Antibody substitutions at the interface with a PqqD family protein

A tyrosine on a strand, within reach of both antibody chains, was the most distinctive residue of this site on a PqqD family protein from Victivallales. Nearby, helices presented a mixture of hydrophobic and acidic side chains.

Target sequence: MTRAGFSAIYRDEKEIGAILFNAETGESYGLNPVAKAIWEGASAGVGREGIFEMLRQRFAGVPESARNDIDELINMLLNKGFLQNVPENNGGI

Starting antibody Fv: VH: QVQLQESGPGLVKPSETLSLTCAVSGHSITPFYSYGWIRQPPGRGLEWIGSIYADGTTFTNPSLKSRATISVDTSKNQFSLKLNSVTAADTAVYYCARGGLVGGASDYWGQGTLVTVSS VL: DIQLTQSPSFLSASVGDRVTIICRASQGILSILAWYQQKPGKAPKLLIYAASNLQSGVPSRFSGSGSGTEFTLTISSLQPEDFATYYCQQVFSYPWTFGQGTKVEIK

Predicted complex (target, then binder):
């Protein structure tokens, strides 16, 4: 489960996509429309499979291989501090 | 593995239309990426012509917008460039490329095709 | 339109040298810049995206840095296969534009 990194700043660029800015490092990333949708899902805590399902509802022609693209983007955003992992509290002690 | 391959006539007469097709293989044309055209005159730098998404949404260099048309055919897994009213200044190697999820940087390129505009 | 100016336009260096190429933008582009390598007769190859991210399969001797208006591509130890022309590209604002290129020759 993921959410926005503590230093992540998001600017909606509408049909062009979005810009992510890390206030701690000064790094910026331009996201295209699909990458923007992935960010929105991941920052709200939607898992990778749920993001894939959302993309198939929002965009035509999303292939099964898109799971790999989603995973790669989420991992990059985690590594750069735009996303962070949130521990699940499901009683598994 | 994603591969892109340009095709079309290598010689075009002045005032005619330059027409190129990029065949995409290894992946289907998807909404995840942009698909674009870049050209390079012999011995010169690179110029972005324009890009298209799977839904037909296009962005075109304003310097070429009156003459350039980019189109996509997802059923053939191809996208295309038409450049009208060409002159010798349009002589270049034409590349097709895929723009990535992050910022549109082009991660896969075709080999390029030289188009010469000459009588 | 955002103009990118590369420095130097041309350089000659020895194998093992540290090489630095600068790209300057006419206005701020945050960190939304790519670097490409092009060898004669070949298509450009993506090296760096978003100013500092190494593309998969690119040797670790390549690195990128910068934000705003000044960006740097560094080759930490020049190899014979690094003879090429290097281009920066901004993908911040349409139209997307390239620098004029830096040709690197091996002494």
């Amino acid at each position: 489960m993921t959410r926005a990194g503590f230093s992540a700043i998001y600017r909606d660029e509408k049909e062009i996509g979005a810009i992510l800015f890390n206030a701690e490092t000064g790094e910026s990333y331009g996201l295209n429309p699909v990458a923007k949708a992935i960010w929105e899902g991941a920052s709200a805590g939607v898992g990778r499979e749920g993001i894939f399902e959302m993309l198939r509802q929002r965009f035509a022609g999303v292939p099964e291989s898109a799971r790999n693209d989603i995973d790669e983007l989420i991992n990059m955003l985690l590594n750069k501090g735009f996303l962070q992992n949130v521990p699940e509290n499901n009683g598994g002690i | 593995q994603v591969q892109l391959q340009e095709s079309g006539p290598g010689l075009v007469k002045p005032s005619e239309t330059l027409s190129l097709t990029c065949a995409v293989s290894g992946h289907s044309i998807t909404p995840f990426y942009s698909y674009g055209w870049i050209r390079q005159p012999p011995g010169r730098g690179l110029e972005w012509i324009g890009s298209i998404y799977a839904d037909g949404t296009t962005f075109t260099n304003p310097s070429l917008k009156s003459r350039a048309t980019i189109s996509v055919d997802t059923s053939k897994n191809q996208f295309s460039l038409k450049l009208n009213s060409v002159t010798a200044a349009d002589t270049a190697v034409y590349y097709c490329a895929r723009g990535g999820l992050v910022g549109g940087a082009s991660d896969y390129w075709g080999q390029g095709t030289l188009v010469t505009v000459s009588s | 339109d955002i103009q990118l100016t590369q420095s130097p336009s041309f350089l000659s260096a020895s194998v093992g040298d540290r090489v630095t190429i600068i790209c300057r933008a006419s206005q701020g582009i945050l960190s939304i810049l790519a670097w490409y390598q092009q060898k004669p007769g070949k298509a450009p190859k993506l090296l760096i995206y978003a100013a500092s991210n190494l593309q998969s399969g690119v040797p670790s001797r390549f690195s990128g840095s910068g934000s705003g208006t000044e960006f740097t591509l560094t080759i930490s130890s020049l190899q014979p296969e690094d003879f090429a022309t290097y281009y920066c590209q901004q993908v911040f604002s349409y139209p997307w534009t390239f620098g004029q290129g830096t040709k690197v020759e091996i002494k």

All structures and binding outcomes described here were predicted by computation, not measured. Numbering is sequential along each chain and follows no antibody scheme. Antibody residues are marked VH or VL, and unmarked residues belong to the target.

In the starting design, the first baseline, CDR-H3 formed backbone hydrogen bonds with Gly30 and Asn32. CDR-H1 lay against the helix bearing Asp69 and the loop before it, while VL covered Ile19 and the strand from Glu27 to Tyr29.

Changing VH valine 102 to arginine, in CDR-H3, was predicted to diminish binding severely. The valine had rested against Tyr29 and Met76, whereas the variant could not be placed reliably on the target. A long, charged side chain may have been hard to accommodate at that hydrophobic spot in this background. The baseline kept its valine.

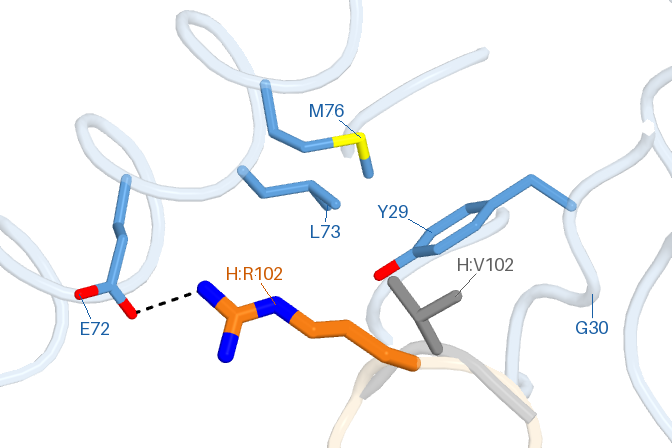
VH valine 102 (gray) to arginine (orange), with target Tyr29, Glu72 and Met76 in blue. Throughout, dashed lines are the polar contacts of just the one model drawn; the text counts only contacts that most of the models share.

A variant with VH tyrosine 33 to arginine, in CDR-H1, ranked lower than the baseline and was set aside. The tyrosine had leaned on Asp69 and hydrogen bonded to it, and the arginine formed salt bridges with Asp69 and Glu72. Although VH Leu101 gained contact with Asp69, it lost Val34 and its backbone bond to Asn32, and VH Phe32 lost Ile70. These losses may have outweighed the charge pairing.

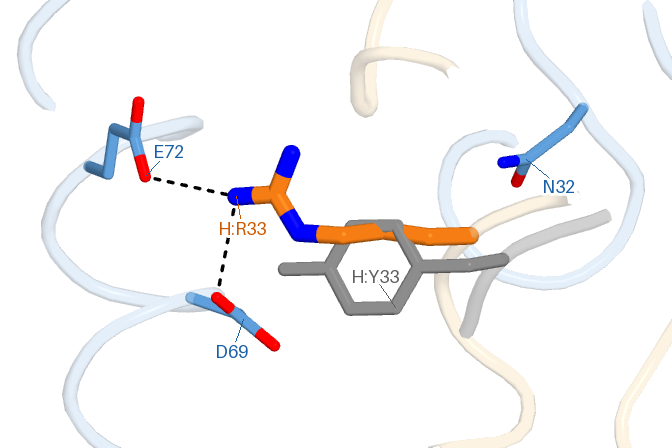
VH tyrosine 33 to arginine, beside target Asn32, Asp69 and Glu72.

Together, VH valine 102 to isoleucine, VL leucine 30 to phenylalanine and VL serine 31 to lysine scored far below the baseline. The valine had touched Tyr29 and Met76, and in CDR-L1 the leucine had met Ile19 and Ser28 while the serine bonded to the Ser28 backbone. All the replacements were larger, so crowding was plausible, but no dependable binding arrangement emerged to show the cause. None was retained.

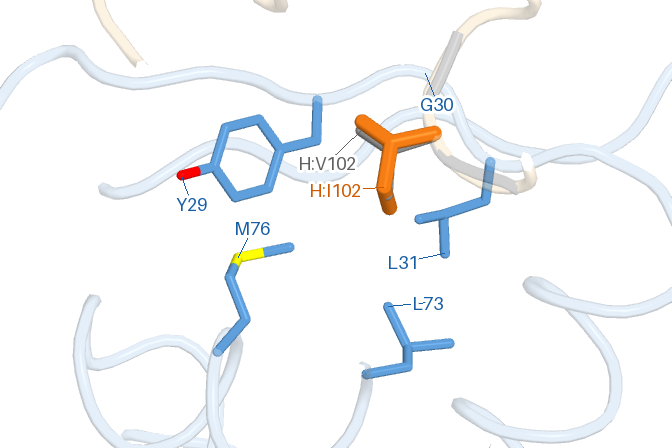
VH valine 102 to isoleucine, near target Tyr29, Leu73 and Met76.

VL serine 52 to alanine, in CDR-L2, was predicted to be tolerated, ranking about level with the baseline. Removing the hydroxyl eliminated a hydrogen bond to Glu27, and the alanine found no lasting contact. That bond apparently contributed little, perhaps because water could satisfy the glutamate equally well. The serine stayed.

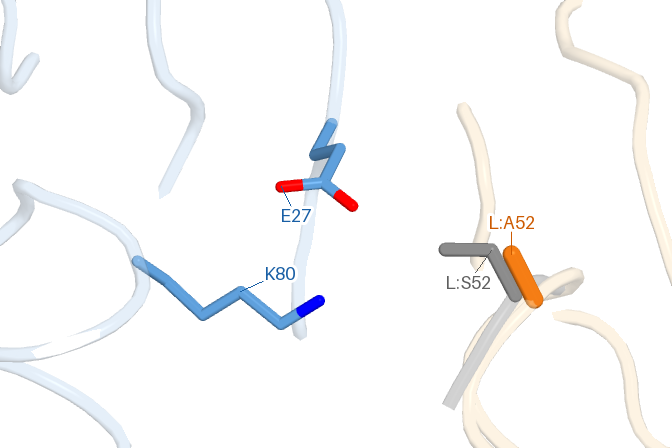
VL serine 52 to alanine, with target Glu27 and Lys80.

VH phenylalanine 32 to leucine, in CDR-H1, was predicted to boost binding greatly. The ring had contacted Val34, Leu55, Val62, Ala66, Asp69 and Ile70. Leucine kept the backbone hydrogen bond to Asn32 but touched only Val34, Ala66 and Asp69. Losing contacts did not itself explain the gain, though a smaller hydrophobic side chain may have fitted between the helices with less strain. This variant became the baseline.

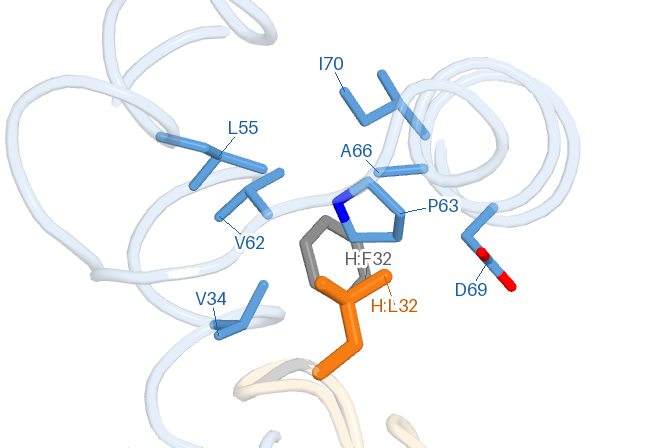
VH phenylalanine 32 to leucine, among target Val34, Leu55, Val62, Ala66, Asp69 and Ile70.

On that baseline, VH valine 102 to arginine was expected to reduce affinity. It exchanged the contacts with Tyr29 and Met76 for a salt bridge to Glu72. VH Leu101 and VH Gly103 gave up their backbone bonds to Asn32 and Gly30 and bonded to Tyr29 instead, and the leucine shifted from Val34 to Asp69. The salt bridge seemingly did not repay this rearrangement, and the substitution was dropped.

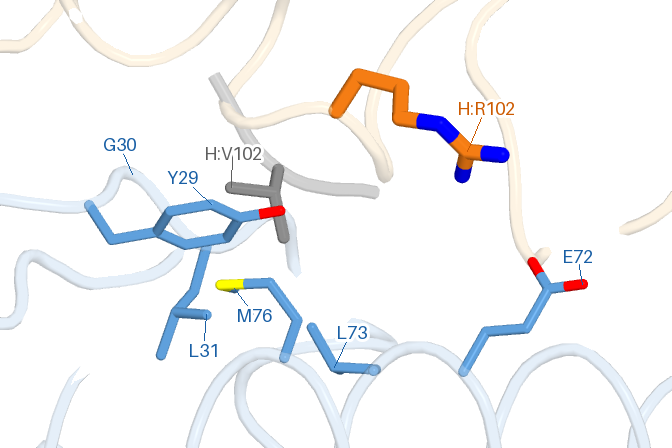
VH valine 102 to arginine, with target Tyr29, Gly30, Glu72 and Met76.

VH leucine 101 to glycine, in CDR-H3, was predicted to be highly damaging. The leucine had nestled against Val34 and Ala35 while its backbone paired with Asn32. With glycine, the antibody's position on the target became uncertain, probably because the loop lost a hydrophobic anchor and grew more flexible. The leucine remained.

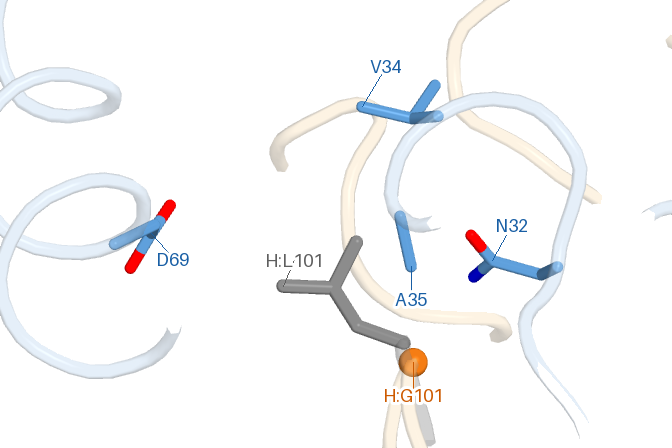
VH leucine 101 to glycine, near target Asn32, Val34, Ala35 and Asp69.

The variant carrying VH glycine 104 to phenylalanine scored above the baseline and replaced it. This CDR-H3 position had made no persistent contact, but the new ring lay across Gly30, Leu31 and Asn32. Elsewhere, VH Leu101 gained contact with Asp69, and VL Ser31 recovered its hydrogen bond to the Ser28 backbone. The ring likely helped by covering more of the strand without displacing existing interactions.

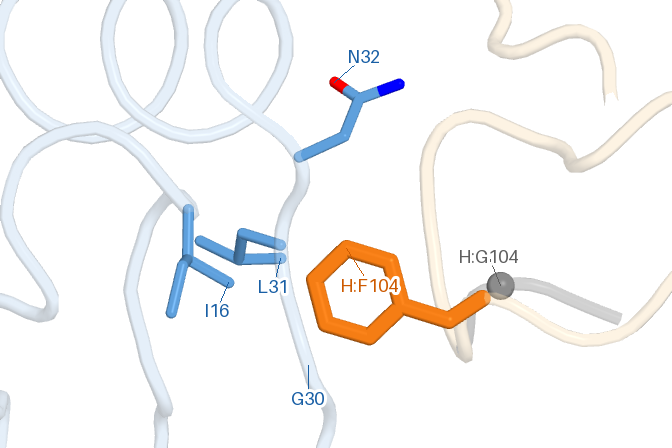
VH glycine 104 to phenylalanine, alongside target Ile16, Gly30, Leu31 and Asn32.

Combining VH threonine 30 to asparagine, VH valine 102 to arginine and VL leucine 30 to glycine was expected to enhance affinity. In CDR-H1 the asparagine touched Pro63 as the threonine had, and in CDR-L1 the glycine only grazed Ser28, where the leucine had rested. The arginine again traded Tyr29 and Met76 for a salt bridge with Glu72. As before, the CDR-H3 backbone bonds switched to Tyr29 and VH Leu101 lost Val34, but this time VL Tyr49 also met Tyr29.

All three substitutions entered the baseline. Arginine alone had ranked lower in both earlier backgrounds, so VH Phe104 or the smaller VL residue may have accommodated the rearranged loop, or the accompanying substitutions may simply have offset a cost. No variant separated these possibilities.

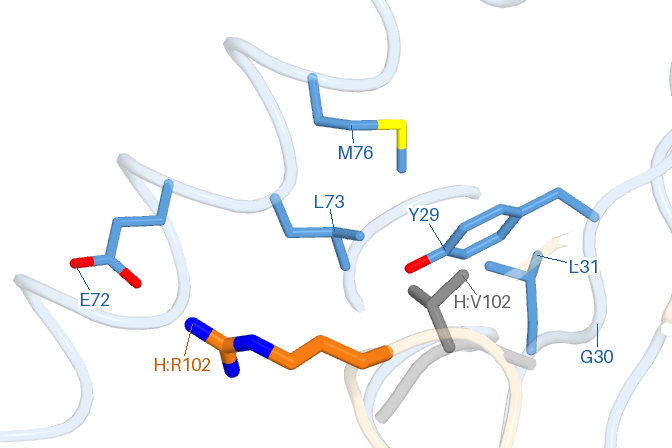
VH valine 102 to arginine, amid target Tyr29, Glu72, Leu73 and Met76.

A variant with VH glycine 103 to serine, VL tyrosine 49 to arginine and VL tyrosine 94 to phenylalanine ranked far lower and was discarded. The glycine's backbone bond to Tyr29 gave way to a glancing contact with Gly30. The framework tyrosine had also touched Tyr29, whereas arginine there held no stable contact, and in CDR-L3 phenylalanine preserved the contact with Ile16. Hydrogen bonds from VH Leu101 to Tyr29 and VL Ser52 to Glu27 disappeared too. A looser hold on Tyr29 was the likeliest cause, though no single substitution could be blamed.

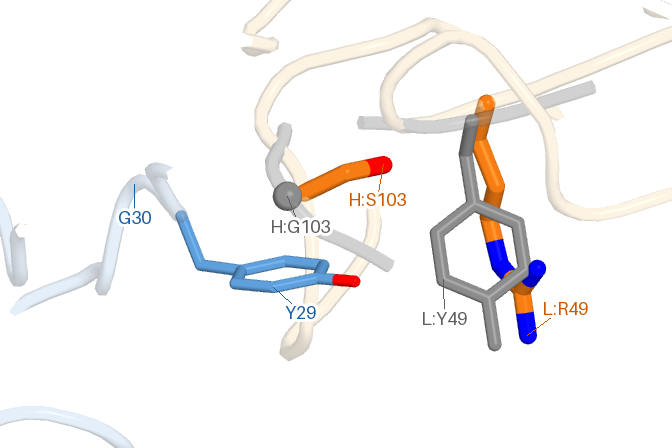
VH glycine 103 to serine and VL tyrosine 49 to arginine, around target Tyr29 and Gly30.

Binding was predicted to diminish sharply with the next variant's VH proline 31 to histidine, VH leucine 32 to arginine and VH tyrosine 53 to lysine. The proline had fitted against the loop from Phe59 to Val62, the leucine against Val34, Ala66 and Asp69, and the CDR-H2 tyrosine against Asn32 and Pro33. No trustworthy complex was obtained. Polar and charged groups may have suited these largely nonpolar contacts poorly, and the baseline stood.

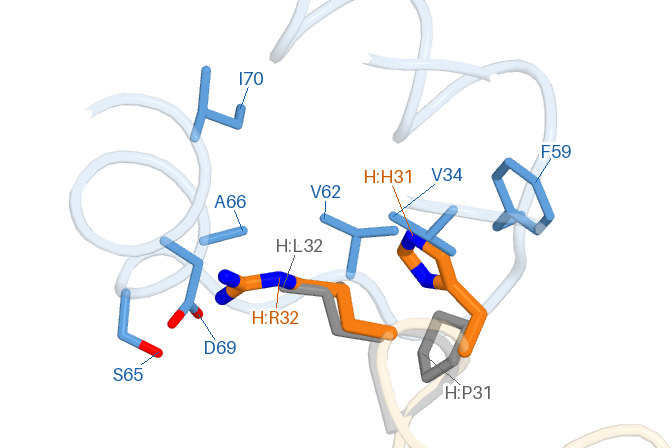
VH leucine 32 to arginine and VH proline 31 to histidine, overlaid on the earlier design's pose, with target Val34, Phe59, Val62 and Asp69.

VH tyrosine 33 to arginine, now in a different background, scored about the same as the baseline. A salt bridge replaced the hydrogen bond to Asp69, with no losses elsewhere. The contacts this substitution had disrupted earlier were already absent, which may explain why it was now tolerated. The tyrosine was kept.

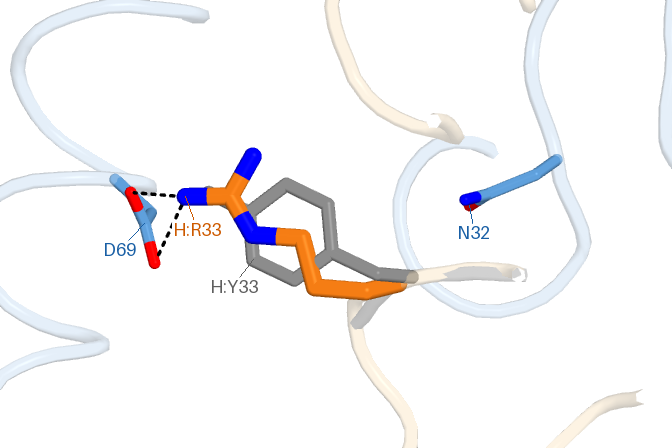
VH tyrosine 33 to arginine, next to target Asn32 and Asp69.

VH leucine 101 to glutamate was expected to reduce affinity greatly. Leucine had contacted Ala35 and Asp69 and bonded through its backbone to Tyr29. Glutamate kept only the Asp69 contact and brought negative charge close to both Asp69 and Glu72, making repulsion a likely cause. VL Ser31 gained contact with Glu27 and Ser28, while VL Tyr94 lost Ile16. The baseline was unchanged.

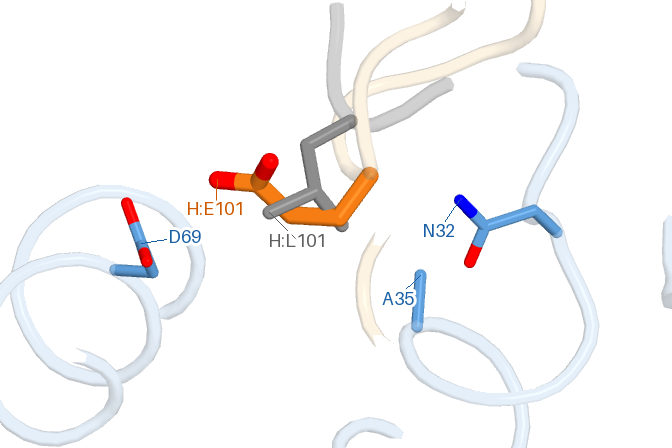
VH leucine 101 to glutamate, with target Asn32, Ala35 and Asp69.

VL serine 31 to phenylalanine, VL isoleucine 32 to threonine and VL serine 52 to asparagine were jointly predicted to be very damaging. The phenylalanine retained a bond to the Ser28 backbone and reached Glu27 and Lys80, and the asparagine bonded to Lys80 in place of Glu27. Threonine, however, only brushed the strand, where isoleucine had sat against Ile19, Ser28 and Tyr29. VL Ser67 picked up Glu27 and VL Phe92 met Ser28, but VH Pro31 lost Gly61, and the backbone bonds from VH Leu32 to Asn32 and VH Leu101 to Tyr29 broke. The new VL contacts seemed to come at the expense of the central interface, and the set was not adopted.

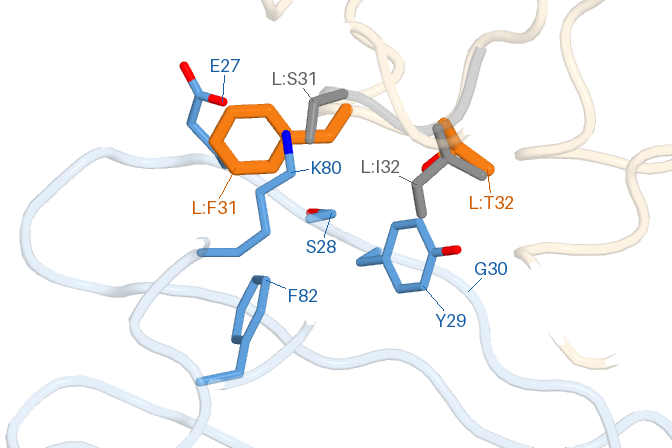
VL serine 31 to phenylalanine and VL isoleucine 32 to threonine, with the old binder overlaid on the new pose, near target Glu27, Ser28, Tyr29 and Lys80.

VH leucine 101 to tyrosine ranked lower than the baseline and was not carried forward. It preserved the backbone bond to Tyr29 and the Asp69 contact, hydrogen bonded to Asp69 and Glu72, and touched Leu73 instead of Ala35. VL Ser31 gained contact with Glu27 and Ser28, while VL Ser52 lost its bond to Glu27. The added polar bonds perhaps failed to compensate for leucine's fit beside Ala35.

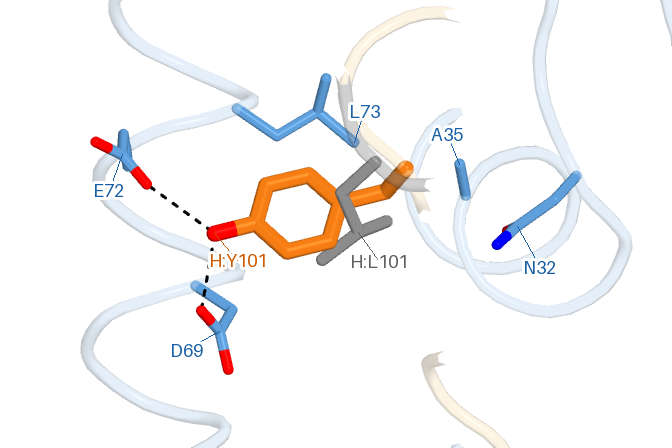
VH leucine 101 to tyrosine, among target Ala35, Asp69, Glu72 and Leu73.

The best design overall carried VH Asn30, VH Leu32, VH Arg102, VH Phe104 and VL Gly30. It ranked far higher than the start, and its interface was predicted with confidence.

Final antibody Fv: VH: QVQLQESGPGLVKPSETLSLTCAVSGHSINPLYSYGWIRQPPGRGLEWIGSIYADGTTFTNPSLKSRATISVDTSKNQFSLKLNSVTAADTAVYYCARGGLRGFASDYWGQGTLVTVSS VL: DIQLTQSPSFLSASVGDRVTIICRASQGIGSILAWYQQKPGKAPKLLIYAASNLQSGVPSRFSGSGSGTEFTLTISSLQPEDFATYYCQQVFSYPWTFGQGTKVEIK

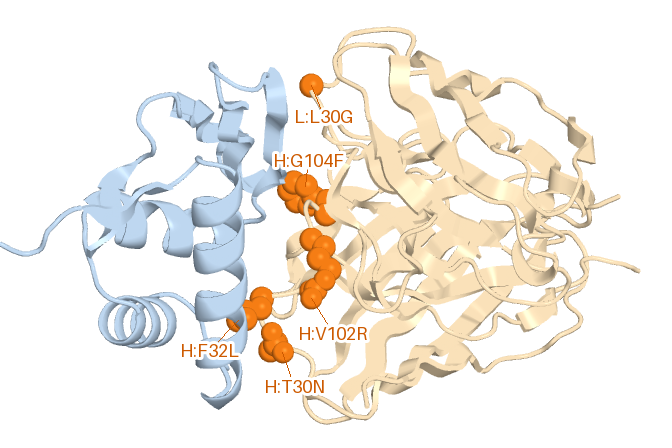
The whole final complex, with the target pale blue, the antibody pale orange and side chains that differ from the start as orange spheres.

The predictions favored hydrophobic side chains of the right size at the center of this site: VH Leu32 against Val34 and Ala66, VH Leu101 beside Ala35, and VH Phe104 across Gly30 to Asn32. Single substitutions supported each. Combined substitutions suggested, less directly, keeping VH Gly103, VL Ile32 and VL Tyr49 around Tyr29, along with VH Pro31 on the target loop and VH Tyr53 at Pro33.

Positive charge facing Asp69 and Glu72 depended on context, with VH Arg102 favored only in combination and VH Arg33 neutral at best. The hydroxyl of VL Ser52 appeared dispensable. The predictions argued against glycine, glutamate or tyrosine at VH 101, against phenylalanine at VH 32, and against gaining polar bonds at the cost of a good hydrophobic fit.